Reshaping a minibinder for a Kouleothrix histidine phosphatase family protein

The surface covered by the binder spans helices and loops of a histidine phosphatase family protein from Kouleothrix sp., and it mixes charged, polar and hydrophobic side chains. The binder is a minibinder of 66 residues. All structures and outcomes here are computed predictions, and none has been tested by experiment.

Target sequence: MTDRLILIRHSQSRPAPGLAPSHYPLTELGRRRCRALAARLAAYAPDLIVASDERKTRETAALTAAHMGLPHVVAPDLHEHRREQVGWLAQEQFDASVQAGFAQPDARVFGEETFNQARDRFAGGVRAALAQHAGHRIAIVTHGTVLALFIAQHAGVAAMPFWHSLGMPAIVVVALPGYRLLEVVEQVRE

Starting binder: MKVYHDKDFQASELVHEFFLSIIREGKSFNLLTNENLLKFAKSEGVELTDEMIKLLKEALRMKMYN

Co-folded model of the target and the binder:
């Protein structure tokens, strides 16, 4: 039985005006960092990598799993705060929208769900993945906003500063049950 | 590997350290701008060639949008 859950923010991805966020690919640096991610994950001994259903997380999971010789699967409800239909915002407008989301998590200030809806959906996805893979030590590859909201709910950290502190990729380890925060690797480096 | 000395890697690391400096000092996140990133990089001893400026701005965008 596993006493911990490993959560991963995907590796560096490249935003592009012509793509919805779920279709952003990894950068070349982001792909290279998956080797370092695999090396760092070995200490936690996961036996299965579970990805959200977005391109950047599927790529992170596939490359990392290959380096570790592990299976990987995709699971529902682990995706980022839904902002698929927002279109391309200027950097300042995007930052202001995200700040407003953290400040007003019950309001639909941008995107297709509130921040609290995204948090609760993600928490449900985590519970489902743990139940589906009972007996496994899973590592979940997911995203910055939902991860920060989830950890803030259980660890007494402020969500937005935590979100800003995470690099790509990052590792967050929590205890089971109860999701007590055990360790943060803010940015995985080679 | 010469990839480790890649300016892309350096720019990514500088942006990460820039964000941490703002967080550690309790400063407003409105300061997470290209102008202040370039000032931060210069204060760290980085030569701001046209290539490095482009890479730093690109790395900031990637950090902000992901």
């Amino acid at each position: 039985m596993t006493d911990r859950l490993i959560l991963i923010r995907h590796s560096q991805s490249r935003p592009a005006p012509g793509l919805a966020p779920s279709h952003y690919p990894l950068t070349e640096l982001g792909r290279r960092r998956c080797r370092a991610l695999a090396a760092r994950l070995a200490a936690y001994a996961p036996d299965l990598i579970v990805a959200s259903d977005e391109r950047k997380t599927r790529e992170t999971a596939a490359l990392t799993a290959a380096h570790m010789g592990l299976p990987h699967v995709v699971a529902p409800d682990l995706h980022e705060h839904r902002r698929e239909q927002v279109g391309w915002l200027a950097q300042e407008q995007f930052d202001a929208s995200v700040q407003a989301g953290f400040a007003q998590p019950d309001a639909r200030v941008f995107g297709e769900e509130t921040f609290n809806q995204a948090r609760d959906r993600f928490a449900g996805g985590v519970r489902a993945a743990l139940a589906q893979h009972a007996g496994h030590r899973i590592a979940i590859v997911t995203h910055g906003t939902v991860l920060a909201l989830f950890i803030a709910q259980h660890a007494g950290v402020a969500a937005m500063p935590f979100w800003h502190s995470l690099g790509m990729p990052a590792i967050v380890v929590v205890a089971l049950p109860g999701y007590r925060l055990l360790e943060v690797v803010e940015q995985v480096r080679e | 590997m010469k990839v480790y000395h890649d300016k892309d890697f350096q720019a990514s690391e500088l942006v990460h350290e820039f964000f941490l400096s703002i967080i550690r000092e309790g400063k407003s996140f409105n300061l997470l701008t290209n102008e202040n990133l370039l000032k931060f990089a210069k204060s760290e001893g980085v030569e701001l060639t046209d290539e490095m400026i482009k890479l730093l701005k690109e790395a900031l965008r990637m950090k902000m949008y992901n």

At the start, the binder's first helix lies against the target's Arg33, His164, Ser165 and Arg189. A binder loop reaches the target's Met160, Pro161 and His164, while the third helix and tail meet its Pro15, Trp88, Phe94 and their neighbours. Each variant changes one binder residue and is compared with the baseline, the best design up to that point.

How would binding shift if the binder took on F29H? It is predicted to weaken greatly. The binder's Phe29, in a loop, rests against the target's Met160, Pro161 and His164, and with histidine there the variant finds no reliable placement. The smaller, more polar ring probably suits this largely hydrophobic patch poorly.

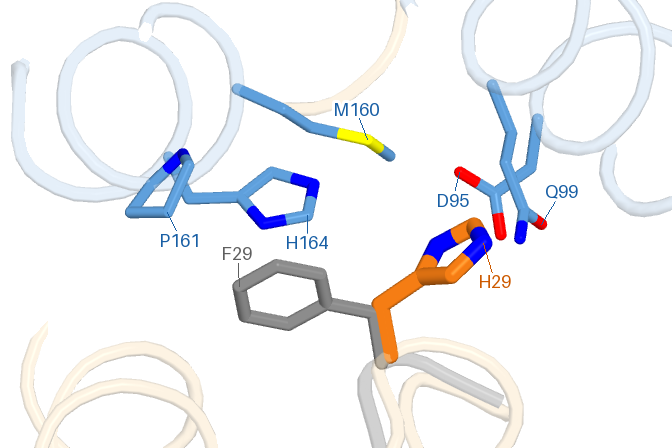
F29H near the target's Met160, Pro161 and His164, with the old side chain gray, the new one orange and target residues blue. Each close-up shows one of several predicted models, with close polar atoms joined by dashes; only those that persist from model to model count as bonds in the text.

Does H5K favour or disfavour binding? It is predicted to do neither. The binder's His5, in the opening loop, has no lasting contact, and lysine only grazes the target's Glu190. Elsewhere, the binder's Asp6 and Asp8 gain salt bridges to the target's Arg32, while its Asn66 loses a hydrogen bond to the backbone of the target's Ser13. The baseline stands.

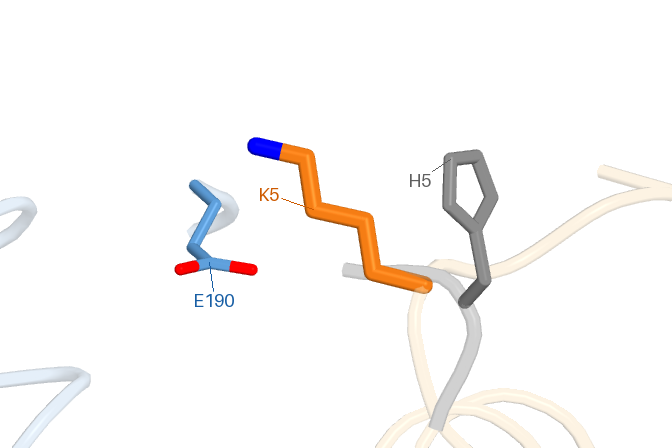
H5K beside the target's Glu190.

How does the L32Q variant compare with the baseline in affinity? It is predicted to fall short. The binder's Leu32, in a loop, leans on the target's His164, and the glutamine variant cannot be positioned with confidence. A polar amide is probably a poor substitute for leucine's hydrocarbon against that ring.

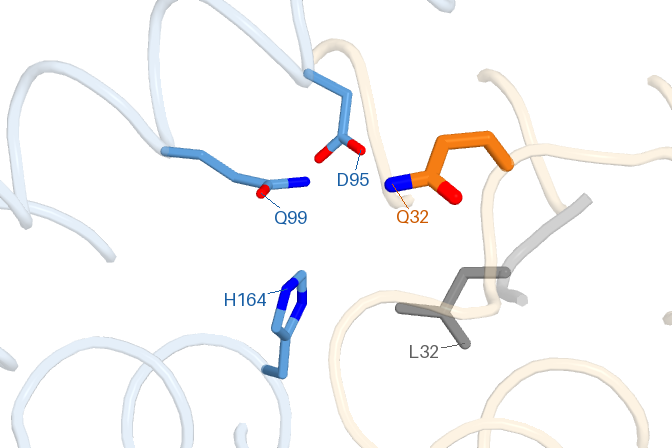
L32Q laid onto the earlier design's pose, with the target's Asp95, Gln99 and His164.

Would you expect L60K to help the binder engage the target? No, it should hinder engagement severely. The binder's Leu60, in the third helix, only brushes the target's Gln91, yet lysine leaves the complex without a dependable pose. So faint a contact does not explain the loss; the leucine may instead support the binder's own fold.

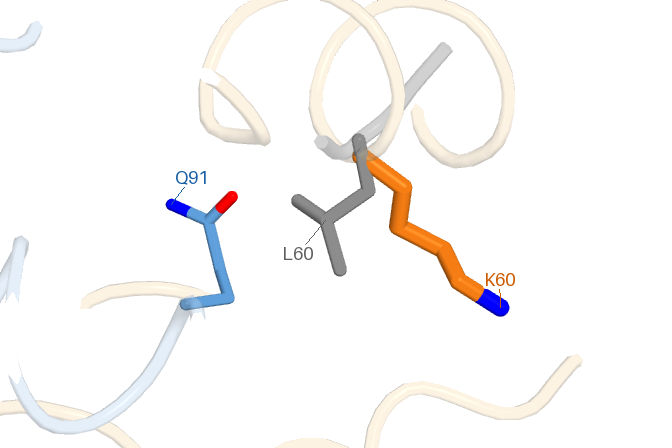
L60K beside the target's Gln91.

What would Y4R do to binding? It would probably not shift it. The binder's Tyr4, in the opening loop, scarcely reaches the target's Glu190, and arginine forms no lasting contact despite its complementary charge. The binder's Asn66 loses its bond to the backbone of the target's Ser13 at no evident cost, and the baseline stays.

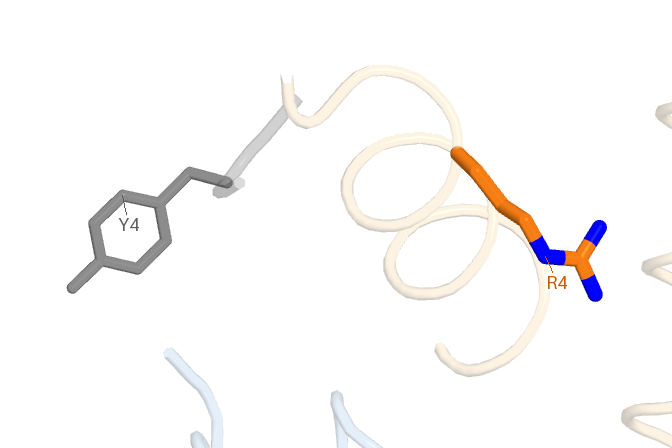
Y4R with the old binder laid onto the new pose and no target residue close enough to draw.

Is K63R favourable or unfavourable for binding? It is predicted to be favourable, and this variant becomes the baseline. In the binder's third helix, lysine and arginine alike hydrogen-bond to the backbone of the target's His164 and Leu166, and both sit near the like charge of its Arg9. The contacts therefore do not explain the gain, though arginine's broad guanidinium group may meet backbone carbonyls with better geometry.

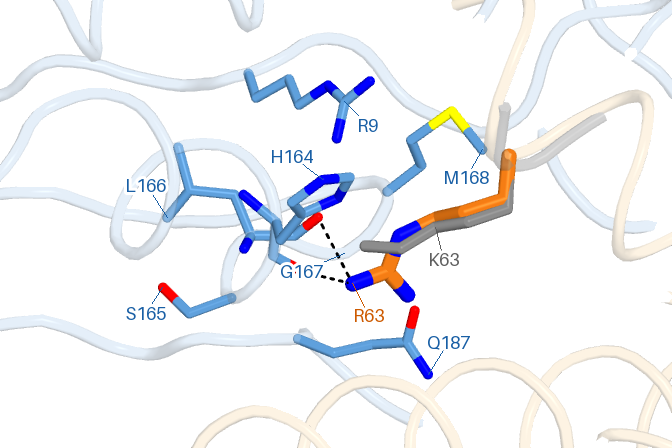
K63R among the target's Arg9, His164, Leu166 and neighbouring residues.

With K63R in place, how does H5K compare with the baseline? Its predicted affinity matches closely. The binder's His5 now grazes the target's Glu190, and lysine turns that into a salt bridge. An exposed ion pair on a loop may gain little over contact with water, and the change is not kept.

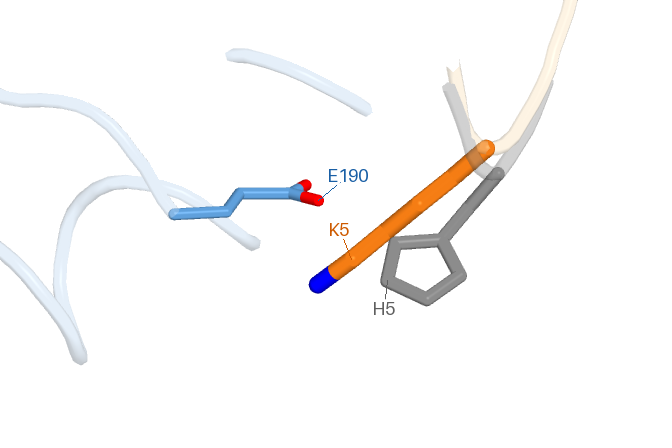
H5K with the target's Glu190.

Should F19L help the binder engage the target? No, it is expected to hinder engagement. The binder's Phe19, in the first helix, lies against the target's His164, which leucine hardly reaches. The binder's Arg63 gains contact with the target's Met168, and its Met64 with the target's Trp163 and His164, but these apparently do not make up for the looser fit at position 19.

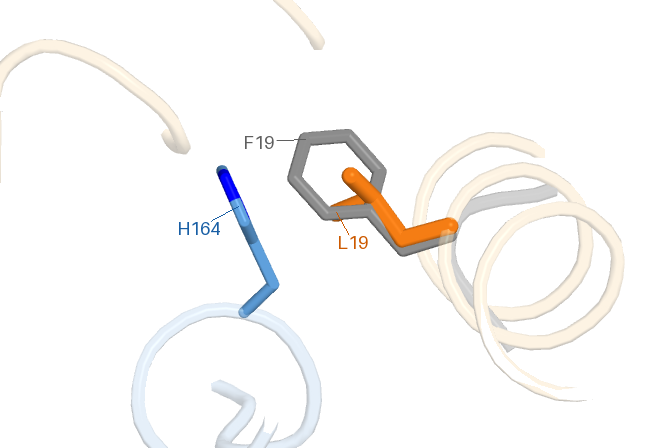
F19L beside the target's His164.

How would binding respond to Y65V? It would likely weaken. The binder's Tyr65, at the end of the third helix, nestles among the target's Pro15, Trp88, Gln91 and Phe94 and hydrogen-bonds to the backbone of its Leu89 and Gln91. Valine retains only the contacts with Pro15 and Phe94. The site seems to reward a large ring that also carries a hydroxyl, although this variant cannot separate those features.

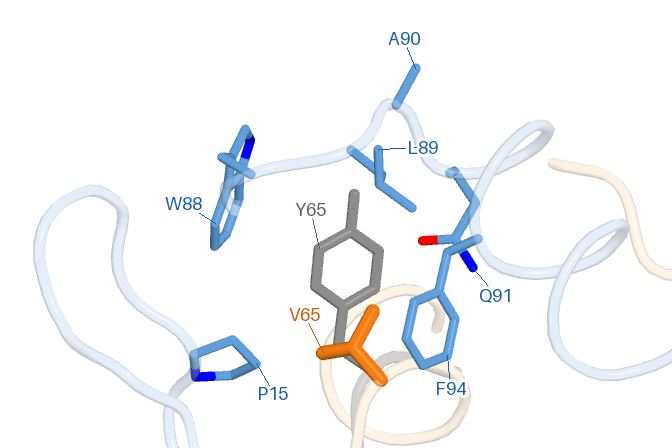
Y65V among the target's Pro15, Trp88, Leu89, Gln91 and Phe94.

Does S12D work for or against binding? It is predicted to favour binding, and it joins K63R in the baseline. The binder's Ser12, in the first helix, hydrogen-bonds to the target's Arg33. Aspartate makes that a salt bridge, adds a hydrogen bond to the target's Gln12 and touches its Leu29. A short acid appears to fit both the charge and the space here.

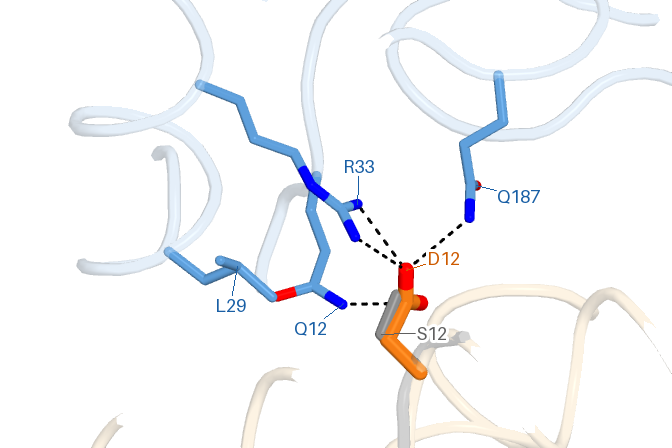
S12D with the target's Gln12, Leu29, Arg33 and Gln187.

How does a D12E variant measure up to this baseline? Its predicted affinity falls short. Glutamate keeps the salt bridge to the target's Arg33 and the contact with its Leu29, but hydrogen-bonds to its Gln187 instead of its Gln12. The binder's Leu60 also parts from the target's Gln91. Since the charge is unchanged, the extra methylene probably spoils the fit.

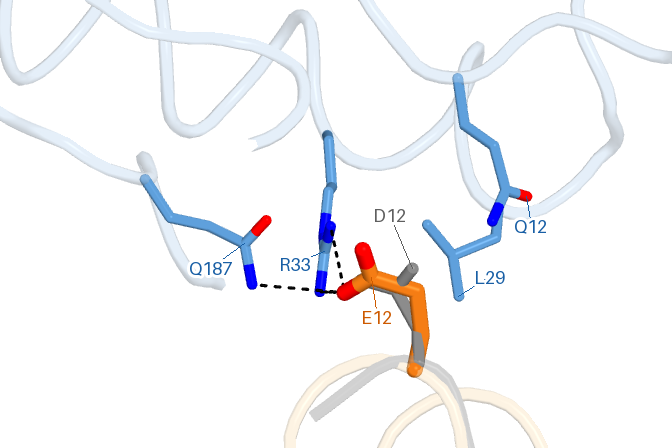
D12E with the target's Gln12, Leu29, Arg33 and Gln187.

Would you expect F29H to help on the present baseline? No, it should hinder engagement. This time the variant does settle on the target, and histidine still meets the target's Met160 and His164, but it loses the contact that phenylalanine makes with Pro161. Both results at this binder position suggest a need for the fuller, less polar ring.

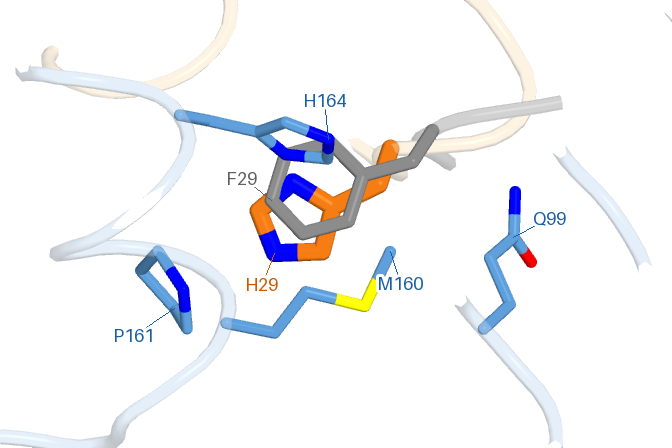
F29H near the target's Met160, Pro161 and His164.

How would binding shift with L32K? It would likely weaken. Lysine gives up the leucine's contact with the target's His164 and finds no stable partner. The interface also rearranges: the binder's Leu31, Thr33 and Arg61 gain contacts, while its Phe29, Asn30 and Asn66 lose their respective contacts with the target's Pro161, Gln99 and Met168. Together with L32Q, this suggests that the loop needs a hydrophobic side chain here.

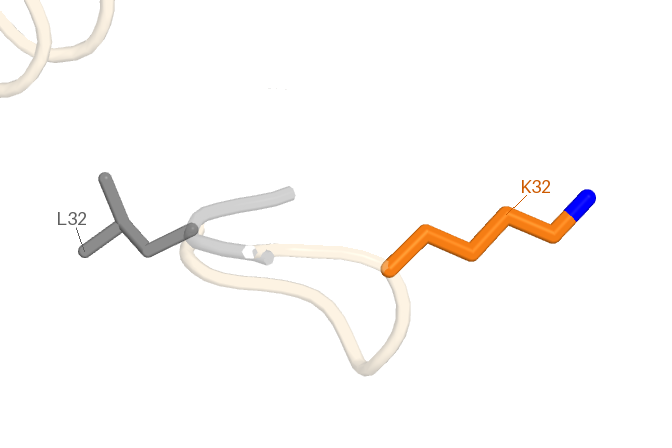
L32K with the old binder laid onto the new pose and no target residue near enough to draw.

Does F9D favour or disfavour binding? It is predicted to favour it, and it enters the baseline alongside K63R and S12D. The binder's Phe9, in the first helix, only skims the target's Leu29, Arg33 and Glu190. Aspartate sits against Leu29 and forms a salt bridge with Arg33, which plausibly outweighs the nearby like charge of Glu190. Elsewhere, the binder's Arg63 moves away from the target's Arg9 and hydrogen-bonds to its Gln187, among other shifts that may contribute.

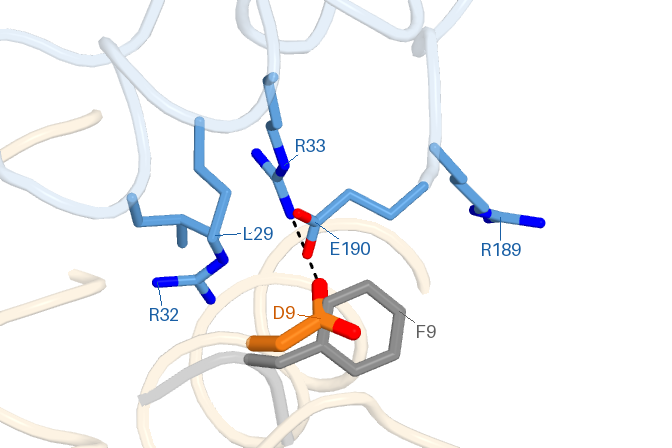
F9D with the target's Leu29, Arg33, Glu190 and neighbouring residues.

Where does the N30D variant stand against the baseline in affinity? It is predicted to match closely. Asparagine and aspartate at this binder loop position both hydrogen-bond to the target's Gln99. That neutral partner seems indifferent to the added charge, and Asn30 stays.

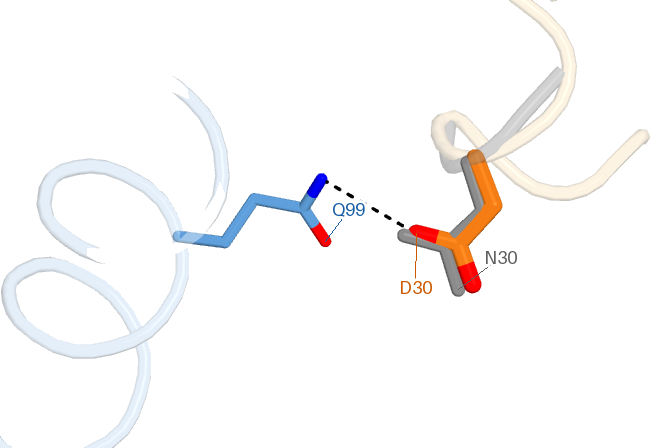
N30D beside the target's Gln99.

Would F19N help the binder engage the target? Predicted engagement is essentially unaffected, so the binder keeps Phe19. Asparagine trades the ring's contact with the target's His164 for a hydrogen bond to that residue's backbone, and the binder's Arg61 regains contact with the target's Trp88. Set beside F19L, tried on an earlier baseline, this suggests that a firm hold on His164 matters more than hydrophobicity alone.

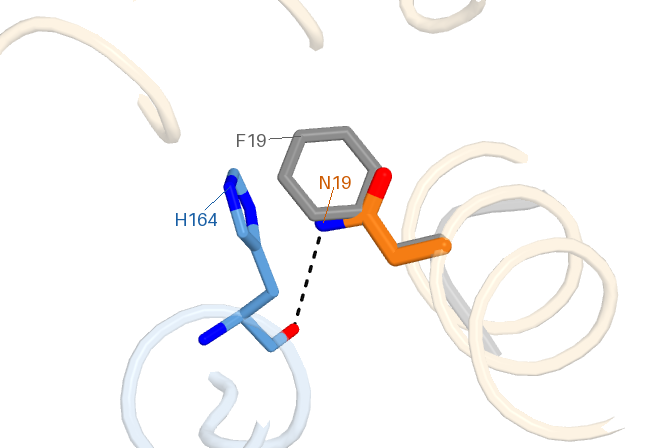
F19N beside the target's His164.

What would happen to binding with R63E? It would likely weaken. The binder's Arg63 hydrogen-bonds to the target's Gln187 while lying near the like charge of its Arg33. Glutamate gives up that bond and forms a salt bridge with the target's Arg9, while the binder's Glu13 loses its bridge to Arg33 and its His5 leaves the target's Glu190. Charge matching alone appears a poor guide here, perhaps because glutamate cannot donate hydrogen bonds as lysine and arginine do.

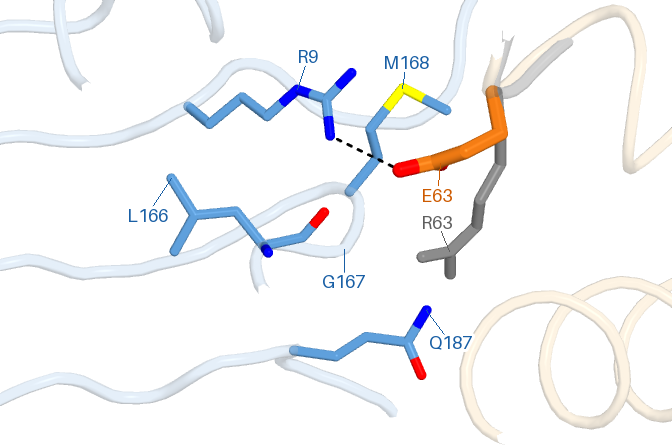
R63E with the target's Arg9, Gln187 and neighbouring residues.

Is E13K good or bad for binding? It is predicted to be neither, and the baseline stands. The binder's Glu13, in the first helix, forms salt bridges with the target's Arg33 and Arg189 and hydrogen-bonds to its Gln187. Lysine loses these, though it still lies against Arg189, now a like charge. The binder's Arg63 recovers its bonds to the backbone of the target's His164 and Leu166, which may compensate, and the binder's aspartates at 9 and 12 may suffice for Arg33.

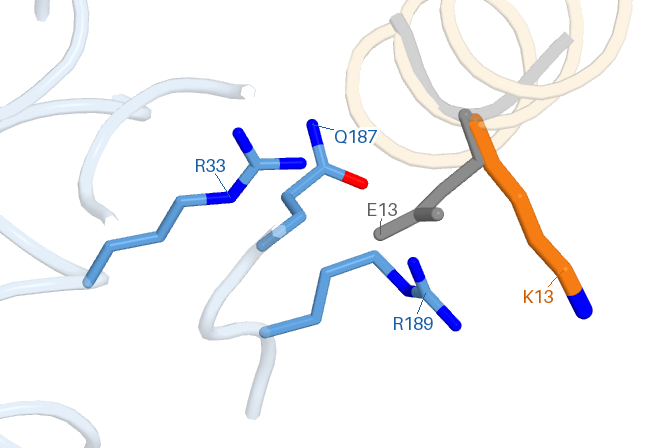
E13K with the target's Arg33, Gln187 and Arg189.

The best design overall carries F9D, S12D and K63R. It is predicted to bind far better than the starting binder, and its interface is modelled with confidence.

Final binder: MKVYHDKDDQADELVHEFFLSIIREGKSFNLLTNENLLKFAKSEGVELTDEMIKLLKEALRMRMYN

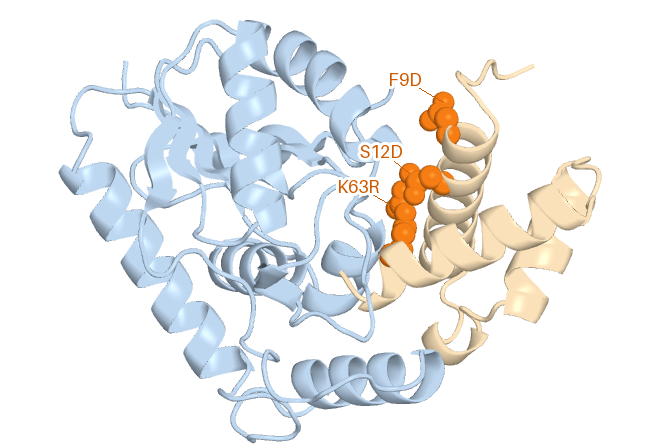
The whole final complex, with the target pale blue, the binder pale orange and the side chains that differ from the start as orange spheres.

The predictions favour a binder that brings short acids to the target's Arg33, with aspartate at binder positions 9 and 12. Around the target's His164 they favour phenylalanine at binder position 29, leucine at 32, and a side chain at 19 that keeps hold of that histidine, whether phenylalanine or asparagine. At the binder's far end they favour tyrosine at 65, against the target's Pro15, Trp88 and Phe94, and arginine at 63, probably as a hydrogen-bond donor. Leucine at 60 is worth keeping despite its slight contact with the target.

The same predictions argue against polar replacements at binder positions 29 and 32, lysine at 60, valine at 65, leucine at 19, and glutamate at 12 or 63. Positions 4, 5, 13 and 30 tolerate the changes tried without benefiting from them. On this surface a new salt bridge is not enough by itself, and the acids that help are those whose length and position appear to suit Arg33.